User: How can a binder grip a mostly helical surface where acidic side chains, which favor water, lie right beside hydrophobic ones, which favor burial? My target is bacterial chondroitin polymerase, possibly just one domain of it, and my binder is a nanobody.

Target sequence: MSIDVSVVIPMYNSEDTIVRALQSVVQQTYQGNVEIIVVNDGSQDNSENEVIAFKQAYPQVDLKLISQPNGGVSKARNTGLRNASGMVIALLDSDDEWLANKLEWQLPYLRSDIDFVTCLRNNDRIGFPYKLIDDKFASVTLRKLMIKVVGQTSTAVFKRSILERIGLFDENQKYSEDANYWMKASRVANMVILNKKLVITGGGKPSVGFSGLSSNIAGMEQGVQKNIKEMYTLRYINIFEYFFFRMFSRLKYVVRKLKYK

Starting nanobody: EVQLVESGGGLVQPGRSLTLSCAASGFTFSTDVMGWYRQAPGKQRELVALIGTEGTYYADSVKGRFTISRDNAKNSIYLQMNSLRPEDTALYYCAKINPALRLLSLTGVEYWGQGTQVTVSS

In silico complex, binder last:
């Protein structure tokens, strides 16, 4: 029996949240064939045992648990992607939760010339530089992503064929690794963001300023600058755009650093 | 109102068997994860067994000796306890687990029964 969707869940020290994440996949209204691939990235808490208990309590769920030494979220995600057999990839972080109709809403878009579908999480809204078409969705392009990154990781659903064109996540990048992948995907895929809330992240709390504030902000800026440099190196942006986006990001970083100290 | 009522506890000799029952009301029984927990004197409450819609989970200390089952028509779960040992002496609780929380932690339990005492002693 063929698999329609592979849900890839990297997991590290997620004993409090992994069952909620798994339940949100099981409770989808979508009726097709879904496999779940959980990659345990060397958890030291009860995460692995929670997944084992879930698998035993719900034996009808097509769930694969792969354990590996700790290597970081991108390495764990890539392990899941290498083991995915579905025609479509859906990403879900182990501390996030999908709304019940997420796959039902997003998958029909992939039957068209759209290759990569994201959506809103929490209370996010679509604004500049994105422009809604019929209040339903906005096109996501490289330059728009460089102005404002949209499509939180757990919102992403895309054709597995994207992997053949752009490869896997950069395992050497700790921050802004999703934006890196989105920027590369935007060059080869028709990407959209739906004007629909279908994901809850961080328990519904604001994304920035929650924990690890100083090093998180600095690490994020380092990741953004790396992404800008890579897009220039790949010749996806010219030298004038390169300097513009580096300055733009640096100014935003300084403002945020002063605001949160 | 969710209610969980345990019965079937008592005093038994080591090596003997006992069956606990839990009658549930106030929720859609057939779609929930239910469980048995126990608390020995001076110890923390601990998971004994879980039952989902089509599967079960057992703590290592009871695996092979205890069997959890459910009867959706009677809105009940059962715990068959065989080869009882003195260390199985505890107050046994029926529980309804929140399916969105941890399965192996007490924080995942949404509702508790009152408990039924099992004492294994010669």
């Amino acid at each position: 029996m063929s698999i329609d969707v592979s849900v890839v869940i990297p997991m590290y020290n997620s004993e409090d949240t992994i069952v909620r994440a798994l339940q949100s996949v099981v409770q989808q209204t979508y009726q097709g064939n879904v496999e779940i691939i959980v990659v345990n990235d060397g958890s030291q808490d009860n995460s692995e045992n929670e997944v084992i208990a879930f698998k035993q309590a719900y034996p009808q769920v097509d769930l694969k648990l792969i354990s590996q030494p700790n290597g970081g979220v991108s390495k764990a995600r890539n392990t899941g992607l290498r083991n995915a057999s579905g025609m479509v990839i859906a990403l879900l972080d182990s501390d996030d939760e999908w709304l019940a109709n997420k796959l039902e809403w997003q998958l029909p878009y992939l039957r068209s010339d759209i290759d990569f579908v994201t959506c809103l999480r929490n209370n996010d809204r679509i604004g500049f530089p994105y422009k809604l078409i019929d209040d339903k969705f906005a096109s996501v392009t490289l330059r728009k992503l460089m102005i404002k990154v949209v499509g939180q990781t757990s919102t992403a659903v895309f054709k597995r064929s994207i992997l053949e064109r752009i490869g896997l996540f950069d395992e050497n990048q700790k921050y802004s690794e999703d934006a890196n992948y989105w920027m590369k995907a935007s060059r080869v895929a028709n990407m959209v963001i739906l004007n629909k809330k279908l994901v809850i992240t961080g328990g519904g709390k604001p994304s920035v300023g929650f924990s690890g504030l100083s090093s998180n902000i600095a690490g994020m800026e380092q990741g953004v600058q790396k992404n800008i440099k890579e897009m220039y190196t790949l010749r996806y942006i010219n030298i004038f755009e390169y300097f513009f986006f580096r300055m733009f990001s640096r100014l935003k970083y300084v403002v945020r650093k002063l605001k949160y100290k | 109102e969710v209610q969980l009522v345990e019965s079937g506890g008592g005093l038994v000799q080591p090596g003997r068997s006992l069956t606990l029952s839990c009658a549930a009301s106030g929720f859609t029984f057939s779609t929930d994860v239910m469980g048995w927990y126990r608390q020995a004197p001076g110890k923390q409450r601990e998971l004994v067994a879980l039952i989902g819609t089509e599967g079960t989970y057992y703590a290592d200390s009871v695996k092979g000796r205890f069997t959890i089952s459910r009867d959706n028509a009677k809105n009940s779960i059962y715990l068959q306890m065989n080869s009882l040992r003195p260390e199985d002496t505890a107050l046994y609780y029926c529980a309804k687990i929140n399916p969105a929380l941890r399965l192996l932690s007490l924080t995942g339990v949404e509702y508790w029964g009152q408990g039924t005492q099992v004492t294994v002693s010669s």

Reply: In general, it has to cover the nonpolar groups without leaving buried charges unpaired. All structures and binding outcomes here come from computation, not measurement. Numbering runs sequentially along each chain, with no antibody scheme.

User: The binder's Glu54, in CDR2, rests against the target's Pro59 and Gln60. Does E54L leave binding intact?

Reply: Yes, predicted binding is essentially untouched. Leucine meets the same loop residues, which suggests that this contact does not depend on charge. The starting nanobody remains the parent sequence, against which mutants are compared.

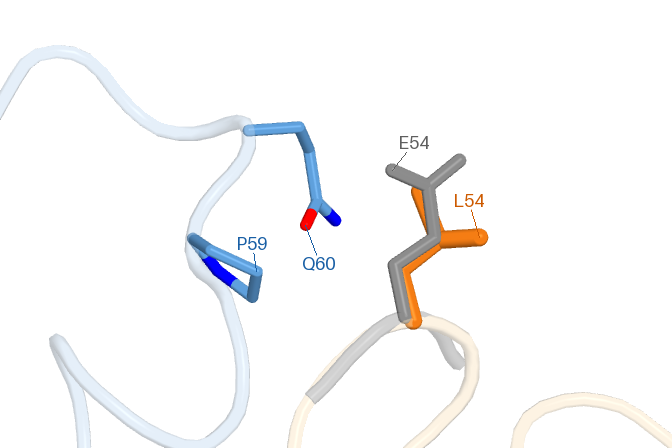
E54L beside the target's Pro59 and Gln60, with the old side chain in gray, the new one in orange and target residues in blue. Each close-up shows one of several predicted models, with close polar atoms joined by dashes; the text counts only contacts that most of the models share.

User: Gly52 in CDR2 only grazes the target's Ala57. Is G52A a gain or a loss for binding?

Reply: A large predicted gain. Ala52 nestles against the target's Ala57 and Tyr58, and the binder's Ala100 gains a backbone-to-backbone hydrogen bond with the target's Arg20. The added methyl probably fills a small gap and helps the loops settle. G52A joins the parent sequence.

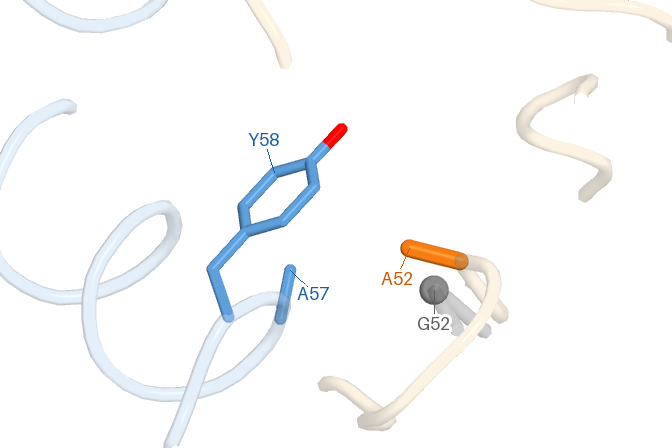
G52A with the target's Ala57 and Tyr58.

User: Leu104 in CDR3 lies against the target's Asn49, Glu50 and Ala53, and its backbone hydrogen-bonds to Glu50. Does L104R disrupt association?

Reply: Yes, modelled association is severely disrupted. The mutant cannot be placed reliably on the target, so its contacts are unknown. A long, charged side chain may be a poor substitute for leucine's nonpolar fit on this helix, even with a glutamate nearby. Leu104 stays.

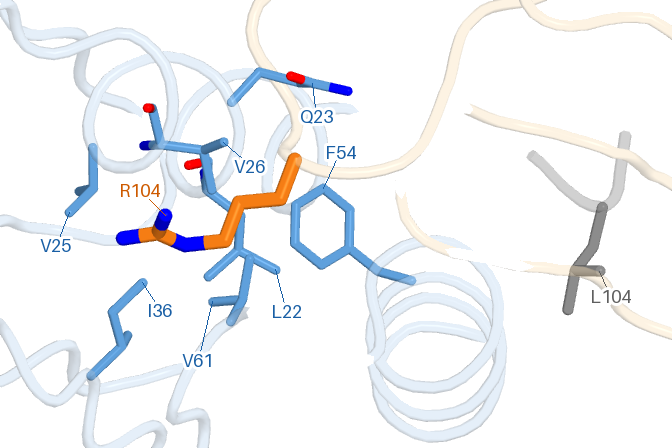
L104R laid onto the parent sequence's pose, with the target's Leu22, Gln23, Val25, Val26, Ile36, Phe54 and Val61.

User: Arg102 in CDR3 touches the target's Glu15, Asp16 and Glu50 and forms salt bridges with them. Does R102H leave binding intact?

Reply: No, it greatly impairs predicted binding. Histidine hydrogen-bonds to Asp16, Glu50 and the backbone of Glu15, and still leans on Asp16. However, the salt bridges vanish, as does the bond from the binder's Ala100 to the target's Arg20. A shorter, mostly neutral ring apparently cannot satisfy this acidic cluster, and Arg102 is kept.

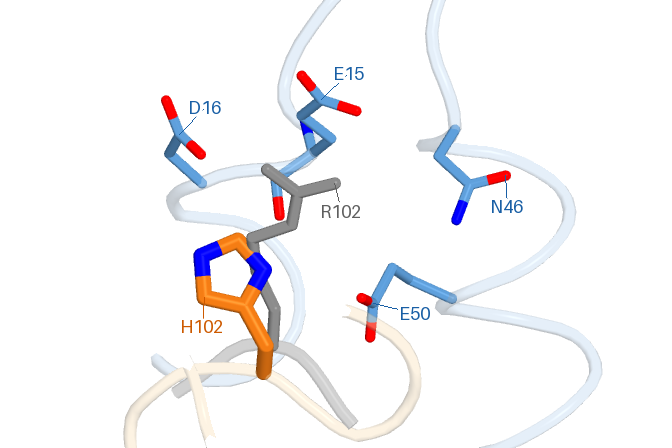
R102H with the target's Glu15, Asp16, Asn46 and Glu50.

User: Asp32 in CDR1 has no lasting contact with the target. In your view, is D32S a gain or a loss?

Reply: Seemingly a gain, going by the prediction. Ser32 has no lasting contact either, so contacts do not explain it. Removing a negative charge might help against an acidic site, or the loop's shape might benefit, but both ideas are conjecture. D32S is carried forward alongside G52A.

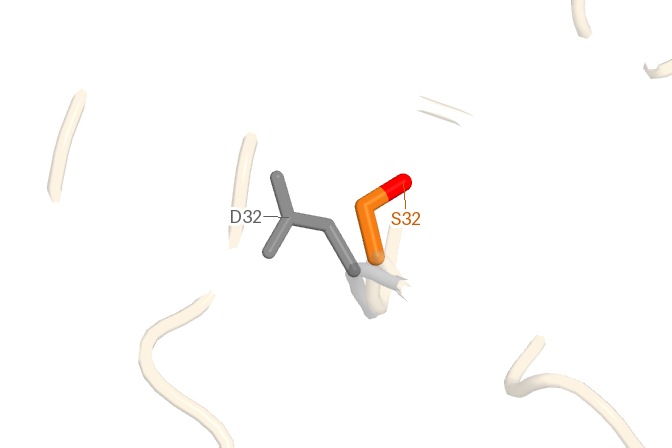
D32S, with no target residue near enough to draw.

User: Leu101 in CDR3 just brushes the target's Val19. Does L101G disrupt association?

Reply: No, association is predicted to improve. Gly101 is still only marginally in touch with Val19, but neighboring Ala100 now rests against the target's Arg20. Shedding a bulky, little-used side chain may let the loop sit closer. The parent sequence becomes D32S+G52A+L101G.

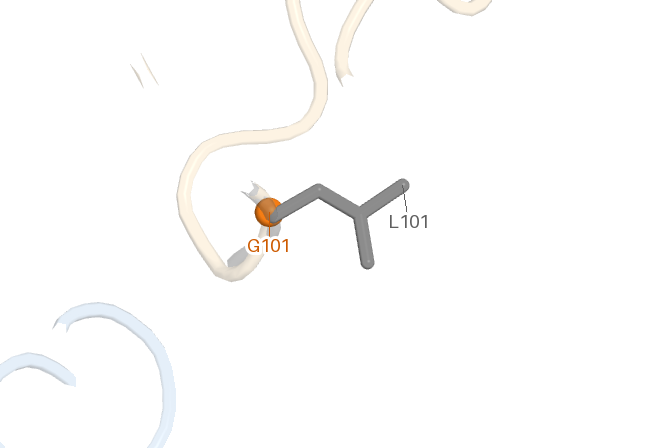
L101G, with no target residue within drawing range.

User: The binder's Glu54 now leans on the target's Gln60. Does E54Q leave binding intact?

Reply: Yes, computed binding is about the same. Glutamine keeps the Gln60 contact without the charge. Together with the leucine mutant, this suggests a position that tolerates varied chemistry. The parent sequence keeps Glu54.

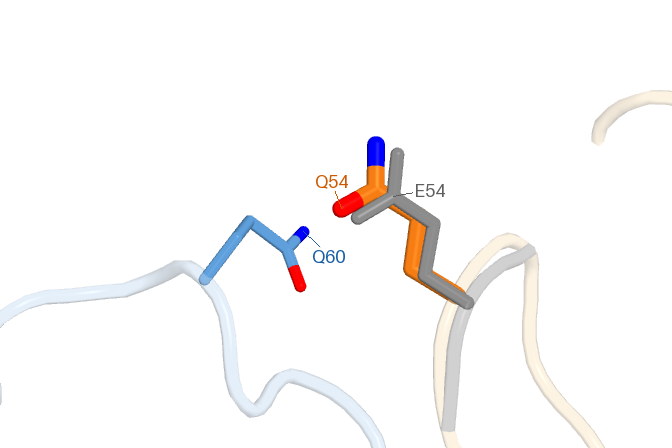
E54Q with the target's Gln60.

User: Ala52 in CDR2 sits against the target's Ala57 and Tyr58. Would you call A52L a gain or a loss?

Reply: A large predicted loss. Leucine reaches the same residues, but the backbone hydrogen bond between the binder's Thr56 and the target's Gln56, present in the parent sequence, is gone. Since alanine beats both glycine and leucine, the space probably fits a methyl, while more bulk displaces the neighboring backbone. Ala52 stays.

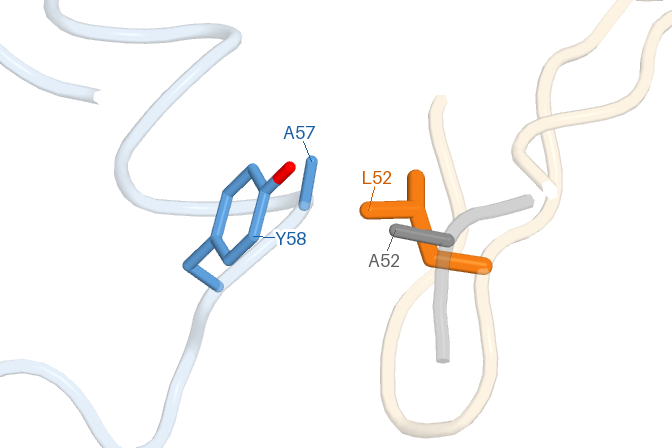
A52L with the target's Ala57 and Tyr58.

User: Thr53 in CDR2 hydrogen-bonds to the target's Gln60 in the starting design, but only skims it in the parent sequence. Does T53E disrupt association?

Reply: No, modelled association is essentially unaffected. Glu53 finds no consistent partner on the target, so the faint threonine contact probably contributes little. The mutation is not adopted.

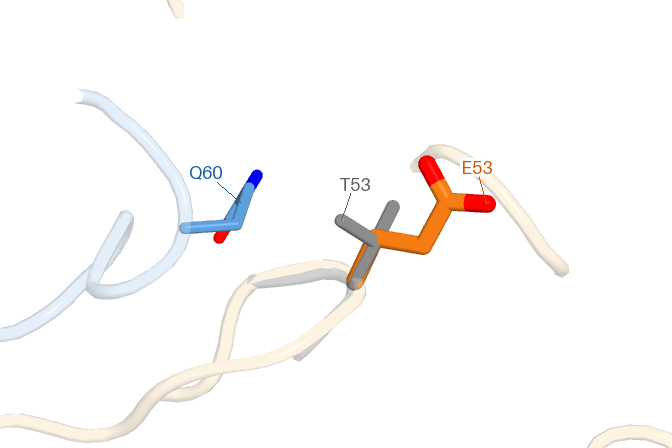
T53E with the target's Gln60.

User: Tyr57 in CDR2 lies against Ala53 and Gln56 on a target helix. Does Y57Q leave binding intact?

Reply: No, predicted binding is badly impaired. No trustworthy arrangement of the complex emerges, so there are no new contacts to describe. The aromatic ring likely offers a broad, rigid surface that flexible, polar glutamine cannot supply. Tyr57 is retained.

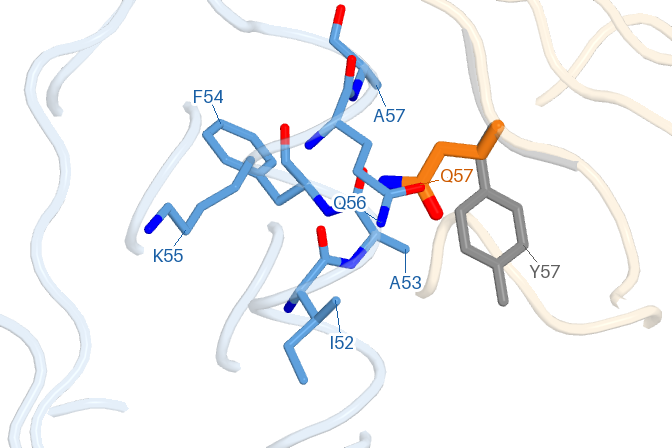
Y57Q laid onto the parent sequence's pose, with the target's Ile52, Ala53, Phe54, Lys55, Gln56 and Ala57.

User: The binder's Arg102 still pairs with the target's Glu15, Asp16 and Glu50. Is R102G a gain or a loss?

Reply: Seemingly a loss, as modelled. Gly102 forms no salt bridges and hardly reaches the target's Glu15, Val19 and Glu50. Nearby, the binder's Pro99 trades a backbone hydrogen bond to the target's Gln23 for a packing contact, and the backbone of Ala100 switches from the target's Arg20 to Gln23. As with histidine, the missing positive charge is the likely cause, though the contacts do not clearly explain why glycine costs less. Arg102 stays.

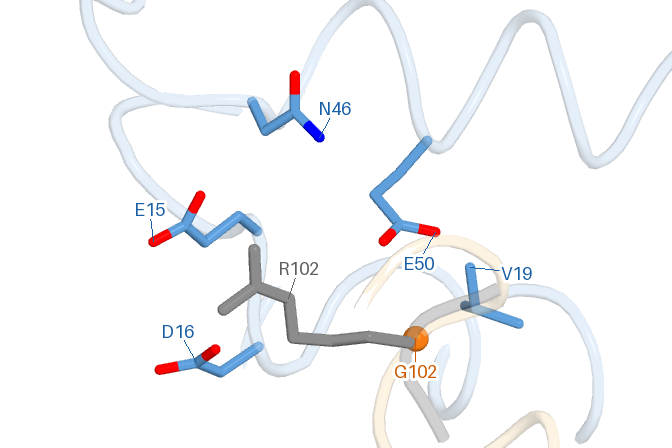
R102G with the target's Glu15, Asp16, Val19, Asn46 and Glu50.

User: The binder's Leu104 covers the target's Asn49, Glu50 and Ala53, with its backbone bonded to Glu50. Does L104G disrupt association?

Reply: Yes, the predicted disruption is severe, and the mutant's position on the target is uncertain. Glycine could in principle make the same backbone bond, so the leucine side chain probably matters in itself, by covering the helix or steadying the loop. The parent sequence is unchanged.

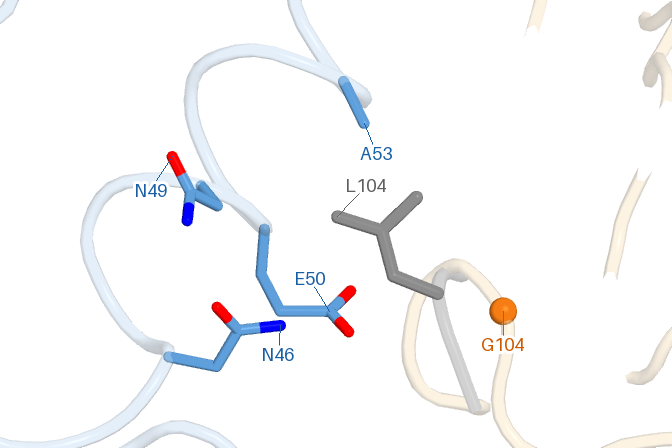
L104G laid onto the parent sequence's pose, with the target's Asn46, Asn49, Glu50 and Ala53.

User: Leu103 in CDR3 contacts the target's Val19, Ala53 and Phe54, and its backbone also hydrogen-bonds to Glu50. Does L103V leave binding intact?

Reply: No, computed binding falls sharply. Valine keeps Val19, Ala53 and the Glu50 bond but no longer reaches Phe54. In CDR2, Ala52 loses its contact with the target's Ala57, and Thr56 its backbone bond with the target's Gln56. Being hydrophobic is apparently not enough: leucine's extra length may seat both loops. Leu103 is kept.

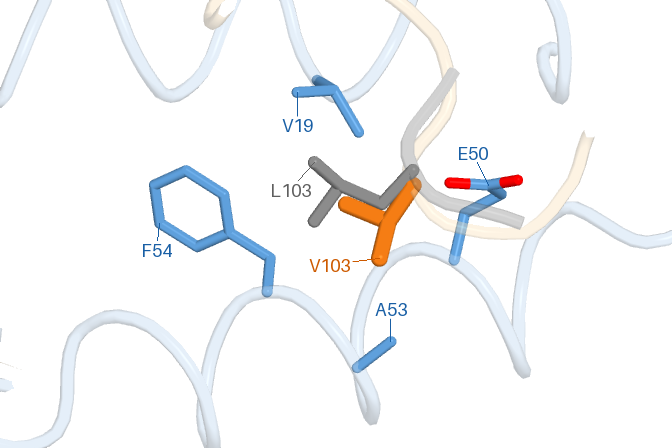
L103V with the target's Val19, Glu50, Ala53 and Phe54.

User: Gly101 in CDR3 makes only glancing contact with the target's Val19. Is G101A a gain or a loss?

Reply: Seemingly neither; the prediction is a wash. Alanine's contact with Val19 is just as faint. Glycine's advantage over leucine therefore probably reflects small size more than special flexibility. Gly101 remains.

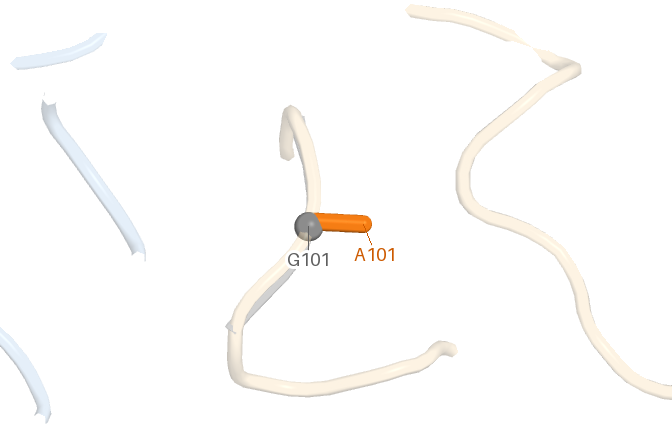
G101A, with no target residue close enough to show.

User: The binder's Leu104 has the same contacts with the target's Asn49, Glu50 and Ala53 as at the start. With D32S+L101G now in the parent sequence, does L104R disrupt association?

Reply: Yes, predicted association is again severely disrupted, with no dependable placement from which to read contacts. Both arginine and glycine fare poorly here, which points to a need for leucine's nonpolar bulk. Leu104 stays.

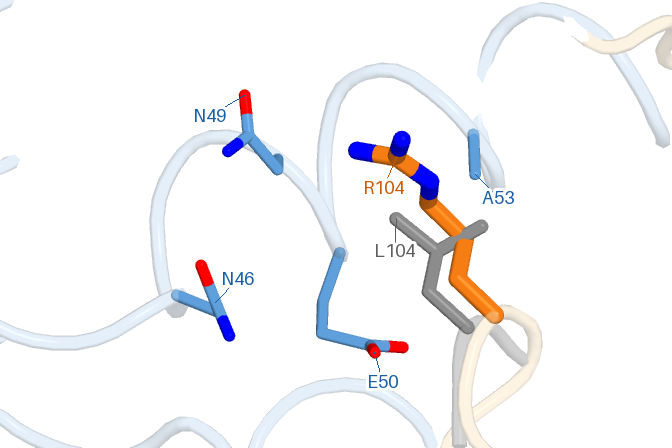
L104R with the target's Asn46, Asn49, Glu50 and Ala53.

User: Which design ranks highest overall?

Reply: D32S+G52A+L101G, which has a confidently modelled interface and is predicted to bind far better than the starting nanobody.

Its sequence: EVQLVESGGGLVQPGRSLTLSCAASGFTFSTSVMGWYRQAPGKQRELVALIATEGTYYADSVKGRFTISRDNAKNSIYLQMNSLRPEDTALYYCAKINPAGRLLSLTGVEYWGQGTQVTVSS

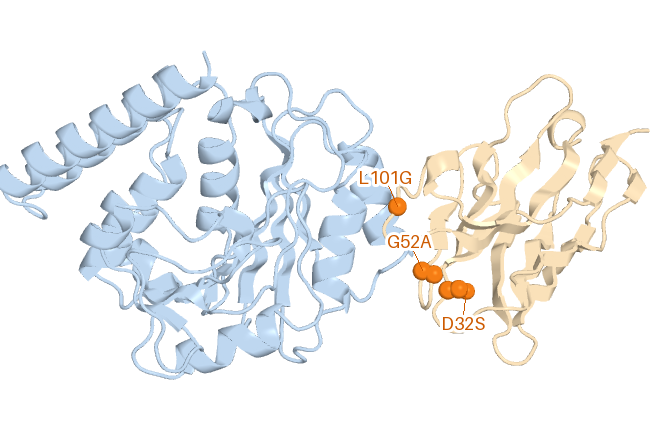
The whole D32S+G52A+L101G complex, with the target in pale blue, the binder in pale orange and the side chains that differ from the start as orange spheres.

User: What does this target want from a binder?

Reply: The predictions favor an interface carried by CDR3 and CDR2. In CDR3, Arg102 supplies a long, positive side chain for the target's Glu15, Asp16 and Glu50. Leu103 reaches the target's hydrophobic Val19, Ala53 and Phe54, while Leu104 covers the adjoining helix surface. In CDR2, Tyr57 lays an aromatic side chain against the target's Ala53 and Gln56, and Ala52 fits a methyl against the target's Ala57 and Tyr58. Backbone hydrogen bonds from both loops complete the fit.

Around that core, the predictions favor a small residue at binder position 101 and serine over aspartate at 32, while 53 and 54 tolerate the substitutions tried. They argue against removing the charge at 102, shortening Leu103, putting arginine or glycine at 104, replacing Tyr57 with glutamine, or making position 52 as small as glycine or as large as leucine.